Changing an antibody Fv against a carrier domain-containing protein

The target is a carrier domain-containing protein from Actinomycetes, possibly just one domain of it, and its residues take no prefix: MHTWDQRFESLLRAVLHDLPDDQQLTADLDTRAAGLTSLAAVDLLLNIEAAYGISIPEDLLKFESFRTPGALWSLVSLVVDRAADTDIANR

The starting Fv has heavy (H:) and light (L:) chains, each numbered sequentially: VH: DVQLQESGPSLVKPSQTLSLTCSVTGDSITRGYWSWIRKFPGNRLEYMGYVFPDGDAYYNPSLKSRISITRDTSKNQYYLDLNSVTTEDTATYYCANGVGVYWGQGTLVTVSA VL: DIVLTQSPATLSVTPGNSVSLSCRASQSVSAFLHWYQQKSHESPRLLIKYVKKLESGIPSRFSGSGSGTDFTLSINSVETEDFGMYFCQQDKSSPYTFGGGTKLEIK

Co-folded model of the target and the binder:
């Protein structure tokens, strides 16, 4: 079961080259085991920012945020929720 | 100075395929996602679907197997094909970037015998 | 599909007065709720993204509020250039959907 939308699913699958197309993208999946590289993680971040129209503050970026789809979606959700709060919208 | 511009026919006969092109200048379609949206007579907006730079596309279930959205990143263009049109497909068609900041000017497509 | 119900369908206002436009979602859209303006013969214009974030270049008389299923677009001291259609739009869940719109017109 996914709490994220199709655009997140598509962006993440595009960088998980070792994940079979018929395998479910689960919230606790180990992204490194599924083929995520450090370079691809940077590209993924840029695409998430473009797709959601957000800017993820550098101080919120952690190694753990990319370890699983659930952790990454939580980061995206946090930034979206803070964009609905004027304090975060200025970053 | 990002611009999107729709091009294609303004008149299509029933049962034919409606084909539109969105040309993007001032930004690259290699990031984010890119959408087609239409406005019916009576001011109803319908989000038709969107395409990612790698070619993955997602469609409104109401359009099901009739719709195809594709792209050509080397031309910085993306496309709408809507098959088997009826008069109910008469609408103004817009292309837009996924976040909805940039829109084309819209093109009215009339489906009439 | 998430249905967005906007009310009222038409809102008549004298310039200088303030108004609020309602958008109600059939299920939670979290903060994935955006507002557009569309004037006659123009493309939609993004006013507010993520409930409250005013898009660059949009006058500060526009503001948004709400959460989850109930959202409001407010216009403080309506100007003549503000008349037209207003749509809410959600991108929480595919298919993305628009509300039916509120027409803001001069009283």
């Amino acid at each position: 079961m996914h709490t994220w939308d199709q655009r997140f699913e598509s962006l993440l699958r595009a960088v998980l080259h070792d994940l079979p197309d018929d395998q479910q993208l689960t919230a606790d999946l180990d992204t490194r085991a599924a083929g995520l590289t450090s370079l691809a993680a940077v590209d993924l971040l840029l695409n998430i920012e473009a797709a959601y129209g957000i800017s993820i503050p550098e101080d919120l970026l952690k190694f753990e945020s990319f370890r699983t789809p659930g952790a990454l979606w939580s980061l995206v959700s946090l930034v979206v929720d803070r964009a609905a709060d004027t304090d975060i919208a200025n970053r | 100075d990002v611009q999107l511009q729709e091009s294609g026919p303004s008149l299509v006969k029933p049962s034919q395929t409606l084909s539109l092109t969105c040309s993007v200048t001032g930004d690259s379609i290699t990031r984010g996602y890119w959408s087609w949206i239409r406005k019916f007579p009576g001011n109803r907006l319908e989000y038709m679907g969107y395409v990612f730079p790698d070619g993955d596309a997602y469609y409104n279930p109401s359009l099901k197997s009739r719709i195809s959205i594709t792209r050509d990143t080397s031309k910085n263009q993306y496309y709408l094909d809507l098959n088997s049109v009826t008069t109910e497909d008469t609408a103004t068609y817009y292309c837009a970037n996924g976040v909805g900041v940039y829109w084309g000017q819209g093109t009215l497509v009339t489906v009439s015998a | 599909d998430i249905v967005l119900t906007q009310s009222p369908a038409t809102l008549s206002v004298t310039p200088g007065n303030s108004v609020s436009l309602s958008c109600r979602a059939s299920q939670s859209v979290s903060a994935f709720l955006h507002w557009y303006q569309q004037k006659s013969h123009e493309s939609p214009r993004l006013l507010i993204k993520y409930v409250k974030k005013l898009e660059s270049g949009i006058p500060s008389r526009f503001s948004g509020s709400g959460s989850g299923t109930d959202f409001t677009l407010s216009i403080n001291s309506v100007e003549t250039e503000d008349f037209g259609m207003y749509f809410c739009q959600q991108d929480k869940s595919s298919p993305y959907t628009f509300g039916g719109g509120t027409k803001l017109e001069i009283k």

All structures and binding effects here are predicted by computer, and none is measured.

1. H:G32->V is a predicted loss. This CDR-H1 glycine lies lightly against N47, A50 and A51 on a target helix, and with valine the model cannot place the antibody reliably. There may be too little room for a side chain so close to the helix.

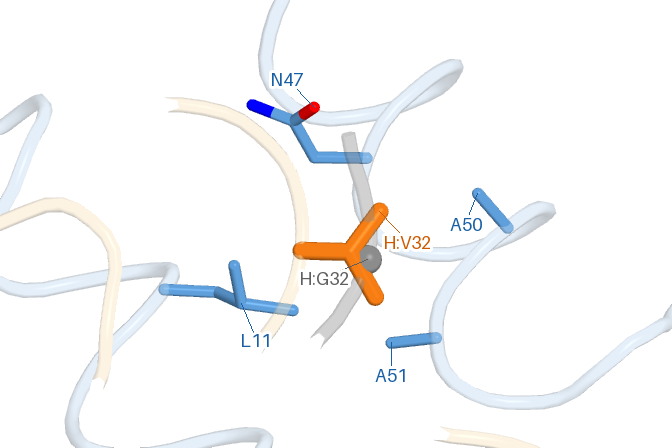
H:G32->V near target L11, N47, A50 and A51, with the old side chain in gray, the new one in orange and target residues in blue. Dashes in these pictures mark polar contacts in a single prediction; a bond that most other predictions lack is treated as absent in the text.

2. H:G32->L with L:Y50->W is far less likely to bind, by the model. In the baseline, L:Y50 of CDR-L2 hydrogen-bonds to the backbone of Y52 and rests against I54, V80 and A83. Both changes add bulk and either could be responsible, since no dependable complex emerges to inspect.

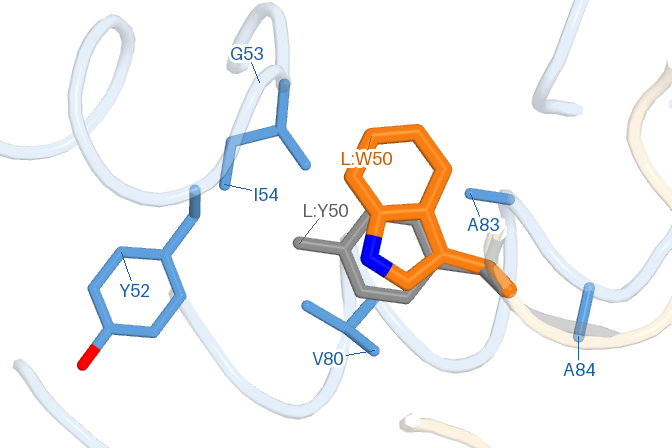
L:Y50->W, overlaid on the earlier pose, with target Y52, I54, V80 and A83.

3. L:D91->F and L:Y96->S together bring a large predicted loss. In CDR-L3, L:D91 holds R7 through a salt bridge and a backbone hydrogen bond, while L:Y96 brushes D5 and R7. The new binding mode is uncertain. Removing the arginine's charge partner is a plausible cause, though losing the tyrosine ring may also matter.

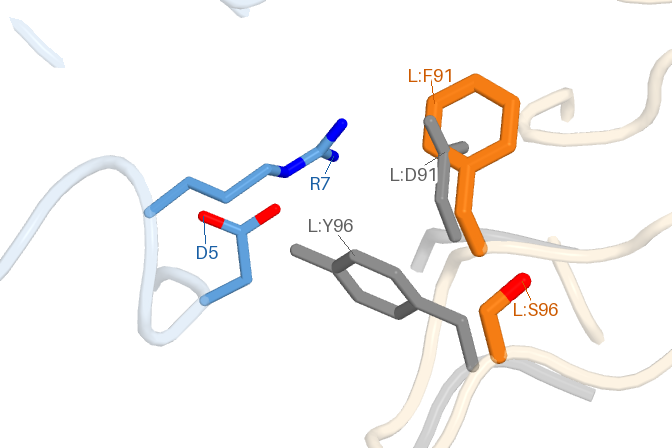
L:D91->F and L:Y96->S beside target D5 and R7.

4. Pairing H:R31->L with L:D91->Y also gives a large predicted loss. H:R31 in CDR-H1 normally forms a salt bridge with D43 and lies along L46. Neither replacement is charged, so the pairings with D43 and R7 cannot persist. That may explain why the model finds no convincing fit, but the two effects cannot be separated.

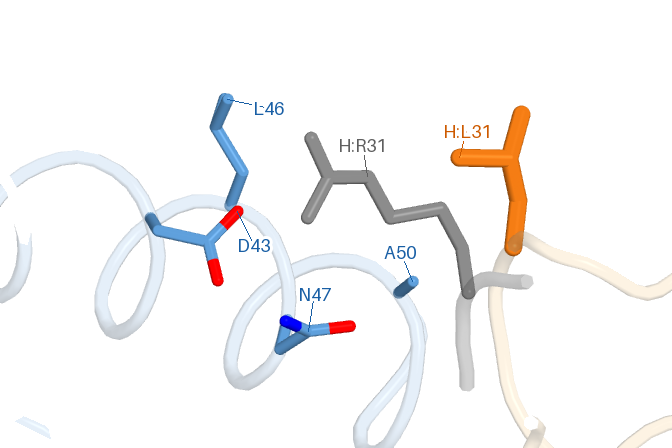
H:R31->L, overlaid on the earlier pose, with target D43, L46, N47 and A50.

5. With H:G32->D and L:Y50->F, the model rates binding far less likely. Aspartate puts a charged side chain where glycine approaches the helix, and phenylalanine lacks the hydroxyl that tyrosine can offer the Y52 backbone. Either could be costly, and the complex is too uncertain to tell.

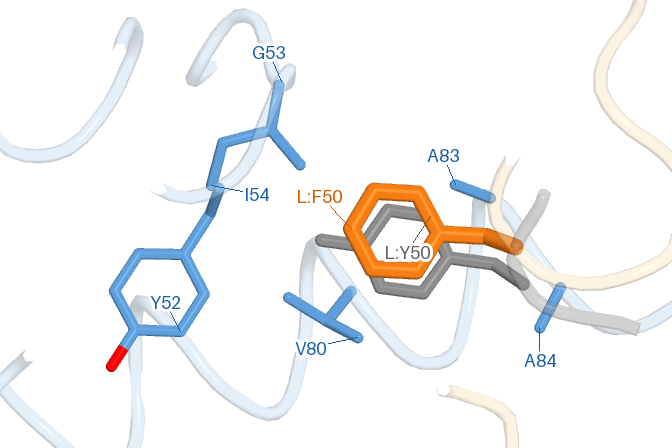
L:Y50->F among target Y52, I54, V80 and A83.

6. H:D54->Y plus L:K53->V produces a large predicted loss. H:D54 in CDR-H2 only grazes A14, while L:K53 in CDR-L2 hydrogen-bonds to the backbone of A89. Tyrosine might crowd its site, and valine's side chain cannot donate a hydrogen bond. Without a trustworthy structure, both remain guesses.

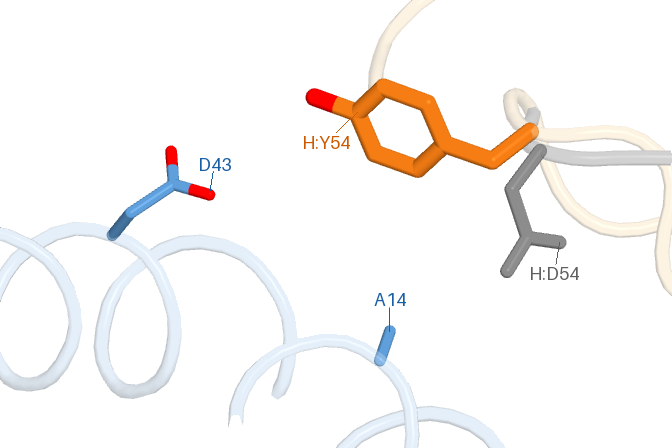
H:D54->Y, overlaid on the earlier pose, near target A14 and D43.

7. L:K52->Q is a predicted gain and becomes the baseline. The CDR-L2 lysine simply leans on A84. Glutamine keeps that contact, reaches T86 and hydrogen-bonds to the backbone of A83. Its neutral amide seems to suit the end of this helix, where backbone groups tend to be exposed. The gain comes even though L:S94 loses its hydrogen bond to Q6.

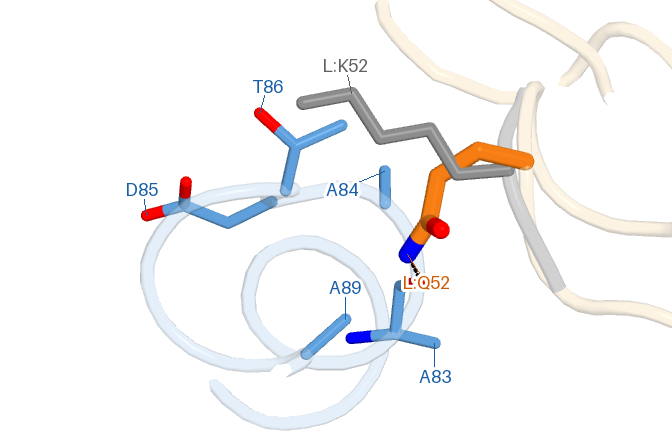
L:K52->Q alongside target A83, A84 and T86.

8. H:Y58->L with L:S94->D is more likely to bind, by the model, and both changes carry forward. Leucine in CDR-H2 stays against Q6 but gives up the tyrosine's packing and hydrogen bond with S10. The CDR-L3 aspartate only skims Q6, as serine did. Elsewhere, H:R31 gains contact with N47 and a hydrogen bond to the D43 backbone. That may help, but neither change can be credited alone.

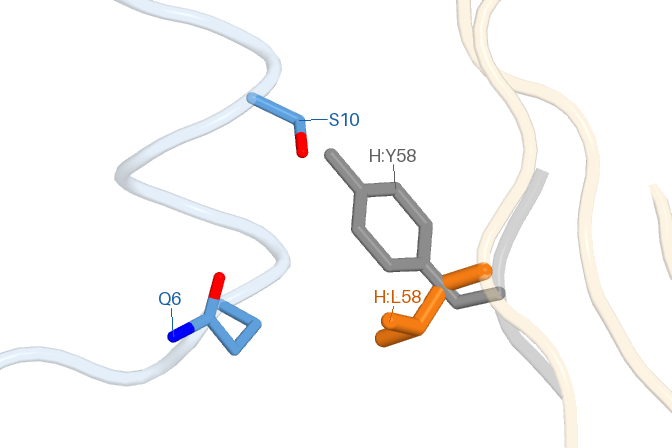
H:Y58->L with target Q6 and S10.

9. L:F32->Y causes a large predicted loss. The CDR-L1 phenylalanine nestles against Y52 and V80, and adding just a hydroxyl leaves the model unsure how the proteins meet. This hydrophobic patch probably lacks either the space or a partner for a polar tip.

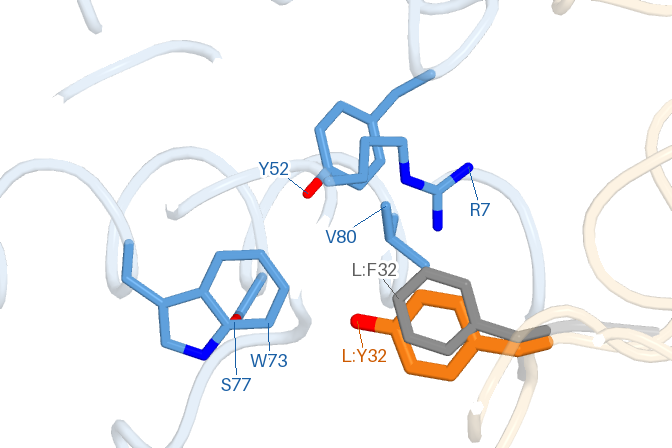
L:F32->Y, overlaid on the earlier pose, with target Y52, W73 and V80.

10. L:Y50->M makes the design far less likely to bind, by the model, with no reliable placement. Methionine is hydrophobic, but it supplies neither a flat ring against Y52, I54, V80 and A83 nor a hydroxyl for the Y52 backbone. The site appears to want both, in tyrosine's shape. That also fits the tryptophan and phenylalanine designs, although each carried a second change.

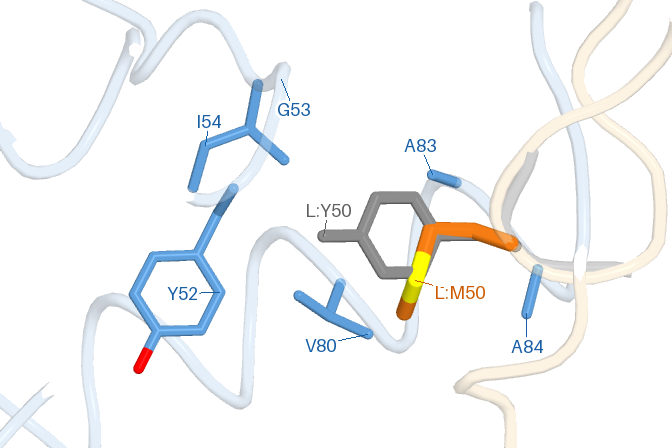
L:Y50->M, overlaid on the earlier pose, with target Y52, I54, V80 and A83.

11. H:D56->A gives a predicted gain and joins the baseline. Neither residue at this CDR-H2 position makes lasting contact with the target. Meanwhile, H:R31 loses its packing against N47 and its hydrogen bond to the D43 backbone, and the H:G32 backbone lets go of N47. The contacts do not explain the improvement.

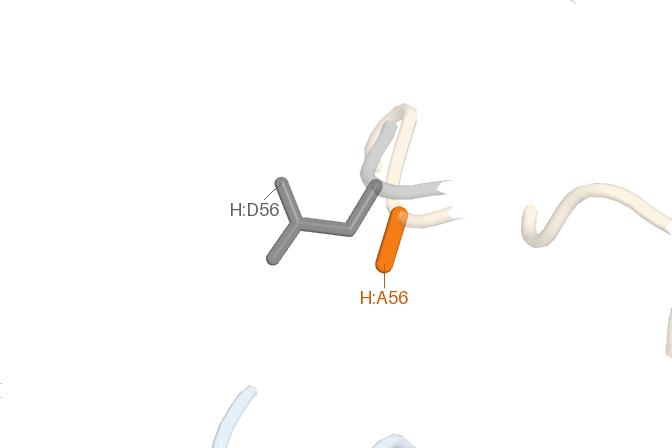
H:D56->A, with no target residue close enough to draw.

12. For H:F52->S, the result is a large predicted loss. The CDR-H2 ring covers R7, S10 and L11 on the target's first helix, whereas serine hardly reaches S10. The antibody shifts, and H:R31 loses its hold on D43, L46 and N47. The ring probably helps seat the heavy chain, so removing it disturbs contacts beyond its own.

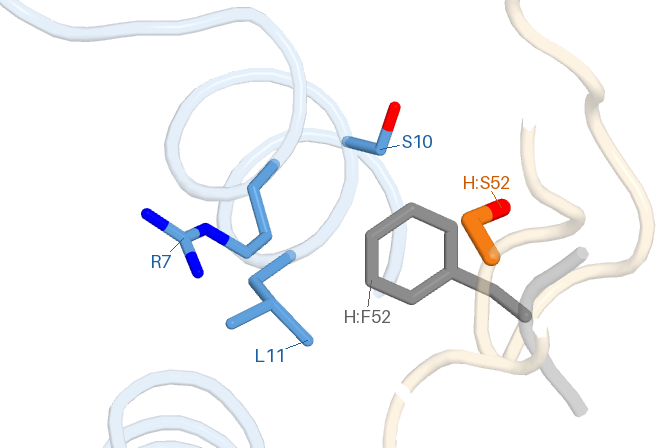
H:F52->S facing target R7, S10 and L11.

13. H:G32->S with H:F52->L is far less likely to bind, by the model. Serine touches A50 and hydrogen-bonds to its backbone, while leucine keeps R7 and S10 but misses L11. H:P53 picks up L11, and L:Y50 settles against Y52. However, H:R31 loses its salt bridge with D43 and its hydrogen bond to N47, which may outweigh the additions. Either change could be the cause.

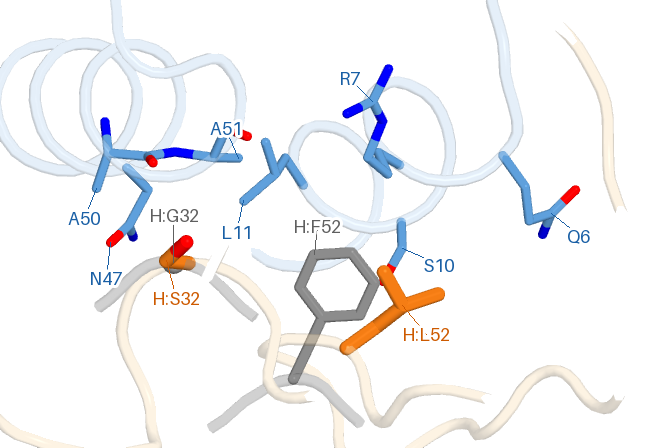
H:F52->L and H:G32->S with target R7, S10, L11, N47 and A50.

14. Combining H:G32->L with L:K92->Y leads to a large predicted loss and an unresolved binding mode. The CDR-L3 lysine makes only glancing contact with T3 and D5. Leucine crowding the helix at N47, A50 and A51 would fit the other H:G32 results, though the tyrosine may contribute.

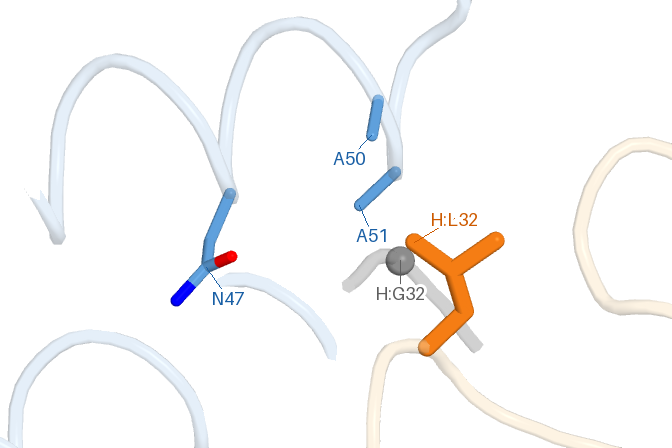
H:G32->L against target N47, A50 and A51.

15. H:V99->T with L:D94->T yields a predicted gain, and the pair enters the baseline. In CDR-H3, valine's packing against Y52 and G53 gives way to light contact from A50 through G53. In CDR-L3, threonine forms a hydrogen bond to Q6 that aspartate lacked. H:R31 also settles against N47 and A50, and the H:G32 backbone bonds to N47 again, while H:F52 slips off L11. The added hydrogen bonding may help, but the credit cannot be divided between the changes.

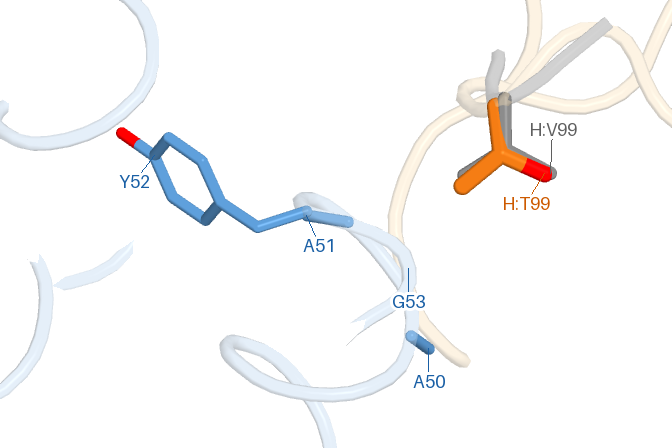
H:V99->T beside target A50, A51, Y52 and G53.

16. H:F52->Y and L:K49->R add up to a large predicted loss. Tyrosine touches R7 and S10 just as phenylalanine does, but the framework arginine loses lysine's hydrogen bond to the G53 backbone. Hydrogen bonds also vanish between H:Y33 and R7, L:K92 and the T3 backbone, and L:T94 and Q6. Either larger side chain might be nudging the interface out of alignment.

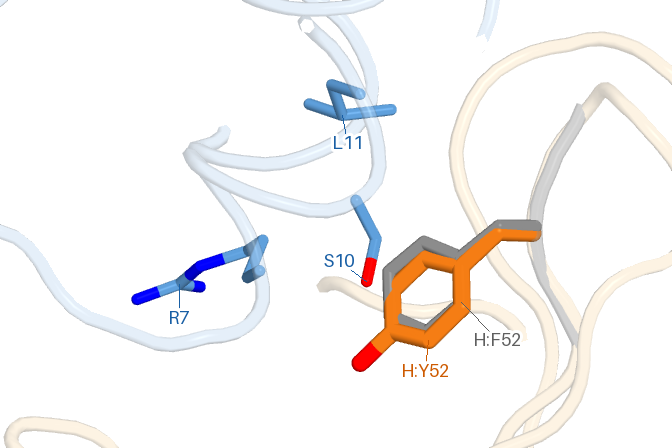
H:F52->Y with target R7, S10 and L11.

17. H:Y33->L leaves the design far less likely to bind, by the model. Leucine in CDR-H1 still touches R7 and A51 but cannot reproduce tyrosine's hydrogen bond to R7. H:R31 also loses its D43 salt bridge and its contacts with N47, while L:Q52 gains contact with D85. Hydrophobic contact alone seems insufficient here, and the tyrosine may help position the whole loop.

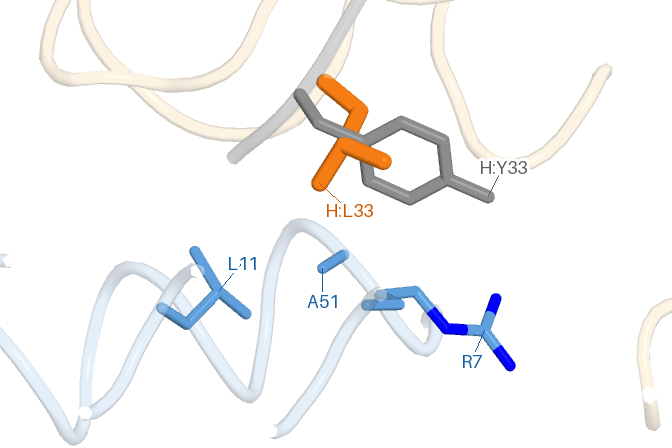
H:Y33->L with target R7, L11 and A51.

Design 15 is the best overall and is far more likely to bind than the start, by the model. It carries H:D56->A, H:Y58->L, H:V99->T, L:K52->Q and L:S94->T, and its interface is predicted with confidence.

Its sequences are: VH: DVQLQESGPSLVKPSQTLSLTCSVTGDSITRGYWSWIRKFPGNRLEYMGYVFPDGAALYNPSLKSRISITRDTSKNQYYLDLNSVTTEDTATYYCANGTGVYWGQGTLVTVSA VL: DIVLTQSPATLSVTPGNSVSLSCRASQSVSAFLHWYQQKSHESPRLLIKYVQKLESGIPSRFSGSGSGTDFTLSINSVETEDFGMYFCQQDKSTPYTFGGGTKLEIK

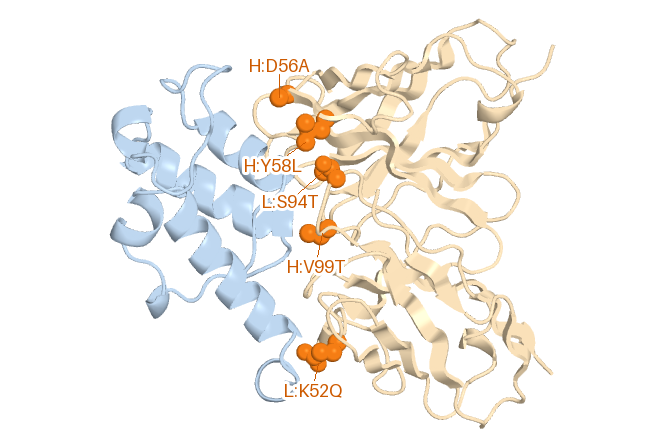
The whole final complex, with the target in pale blue, the binder in pale orange and side chains that differ from the start as orange spheres.

So what does this target want from a binder? The predictions favor surrounding R7 with an acid at L:D91, hydrogen-bonding tyrosines at H:Y33 and L:Y96, and a plain aromatic ring at H:F52. On the helix bearing D43 and N47, they favor a long positive side chain at H:R31 beside a glycine at H:G32. The support for H:R31, L:D91 and L:Y96 comes from contacts and paired changes only.

The hydrophobic patch around Y52, I54 and V80 is best served in the model by phenylalanine at L:F32 and tyrosine at L:Y50, with L:K49 reaching the G53 backbone. Toward the edges, neutral polar side chains do well: L:Q52 at the A83 backbone and, as part of a pair of changes, L:T94 at Q6.

The predictions argue against adding a side chain at H:G32, removing the salt bridges, putting a hydroxyl on L:F32, or replacing the rings at H:Y33, H:F52 and L:Y50. They favor keeping that core intact and making modest changes around it.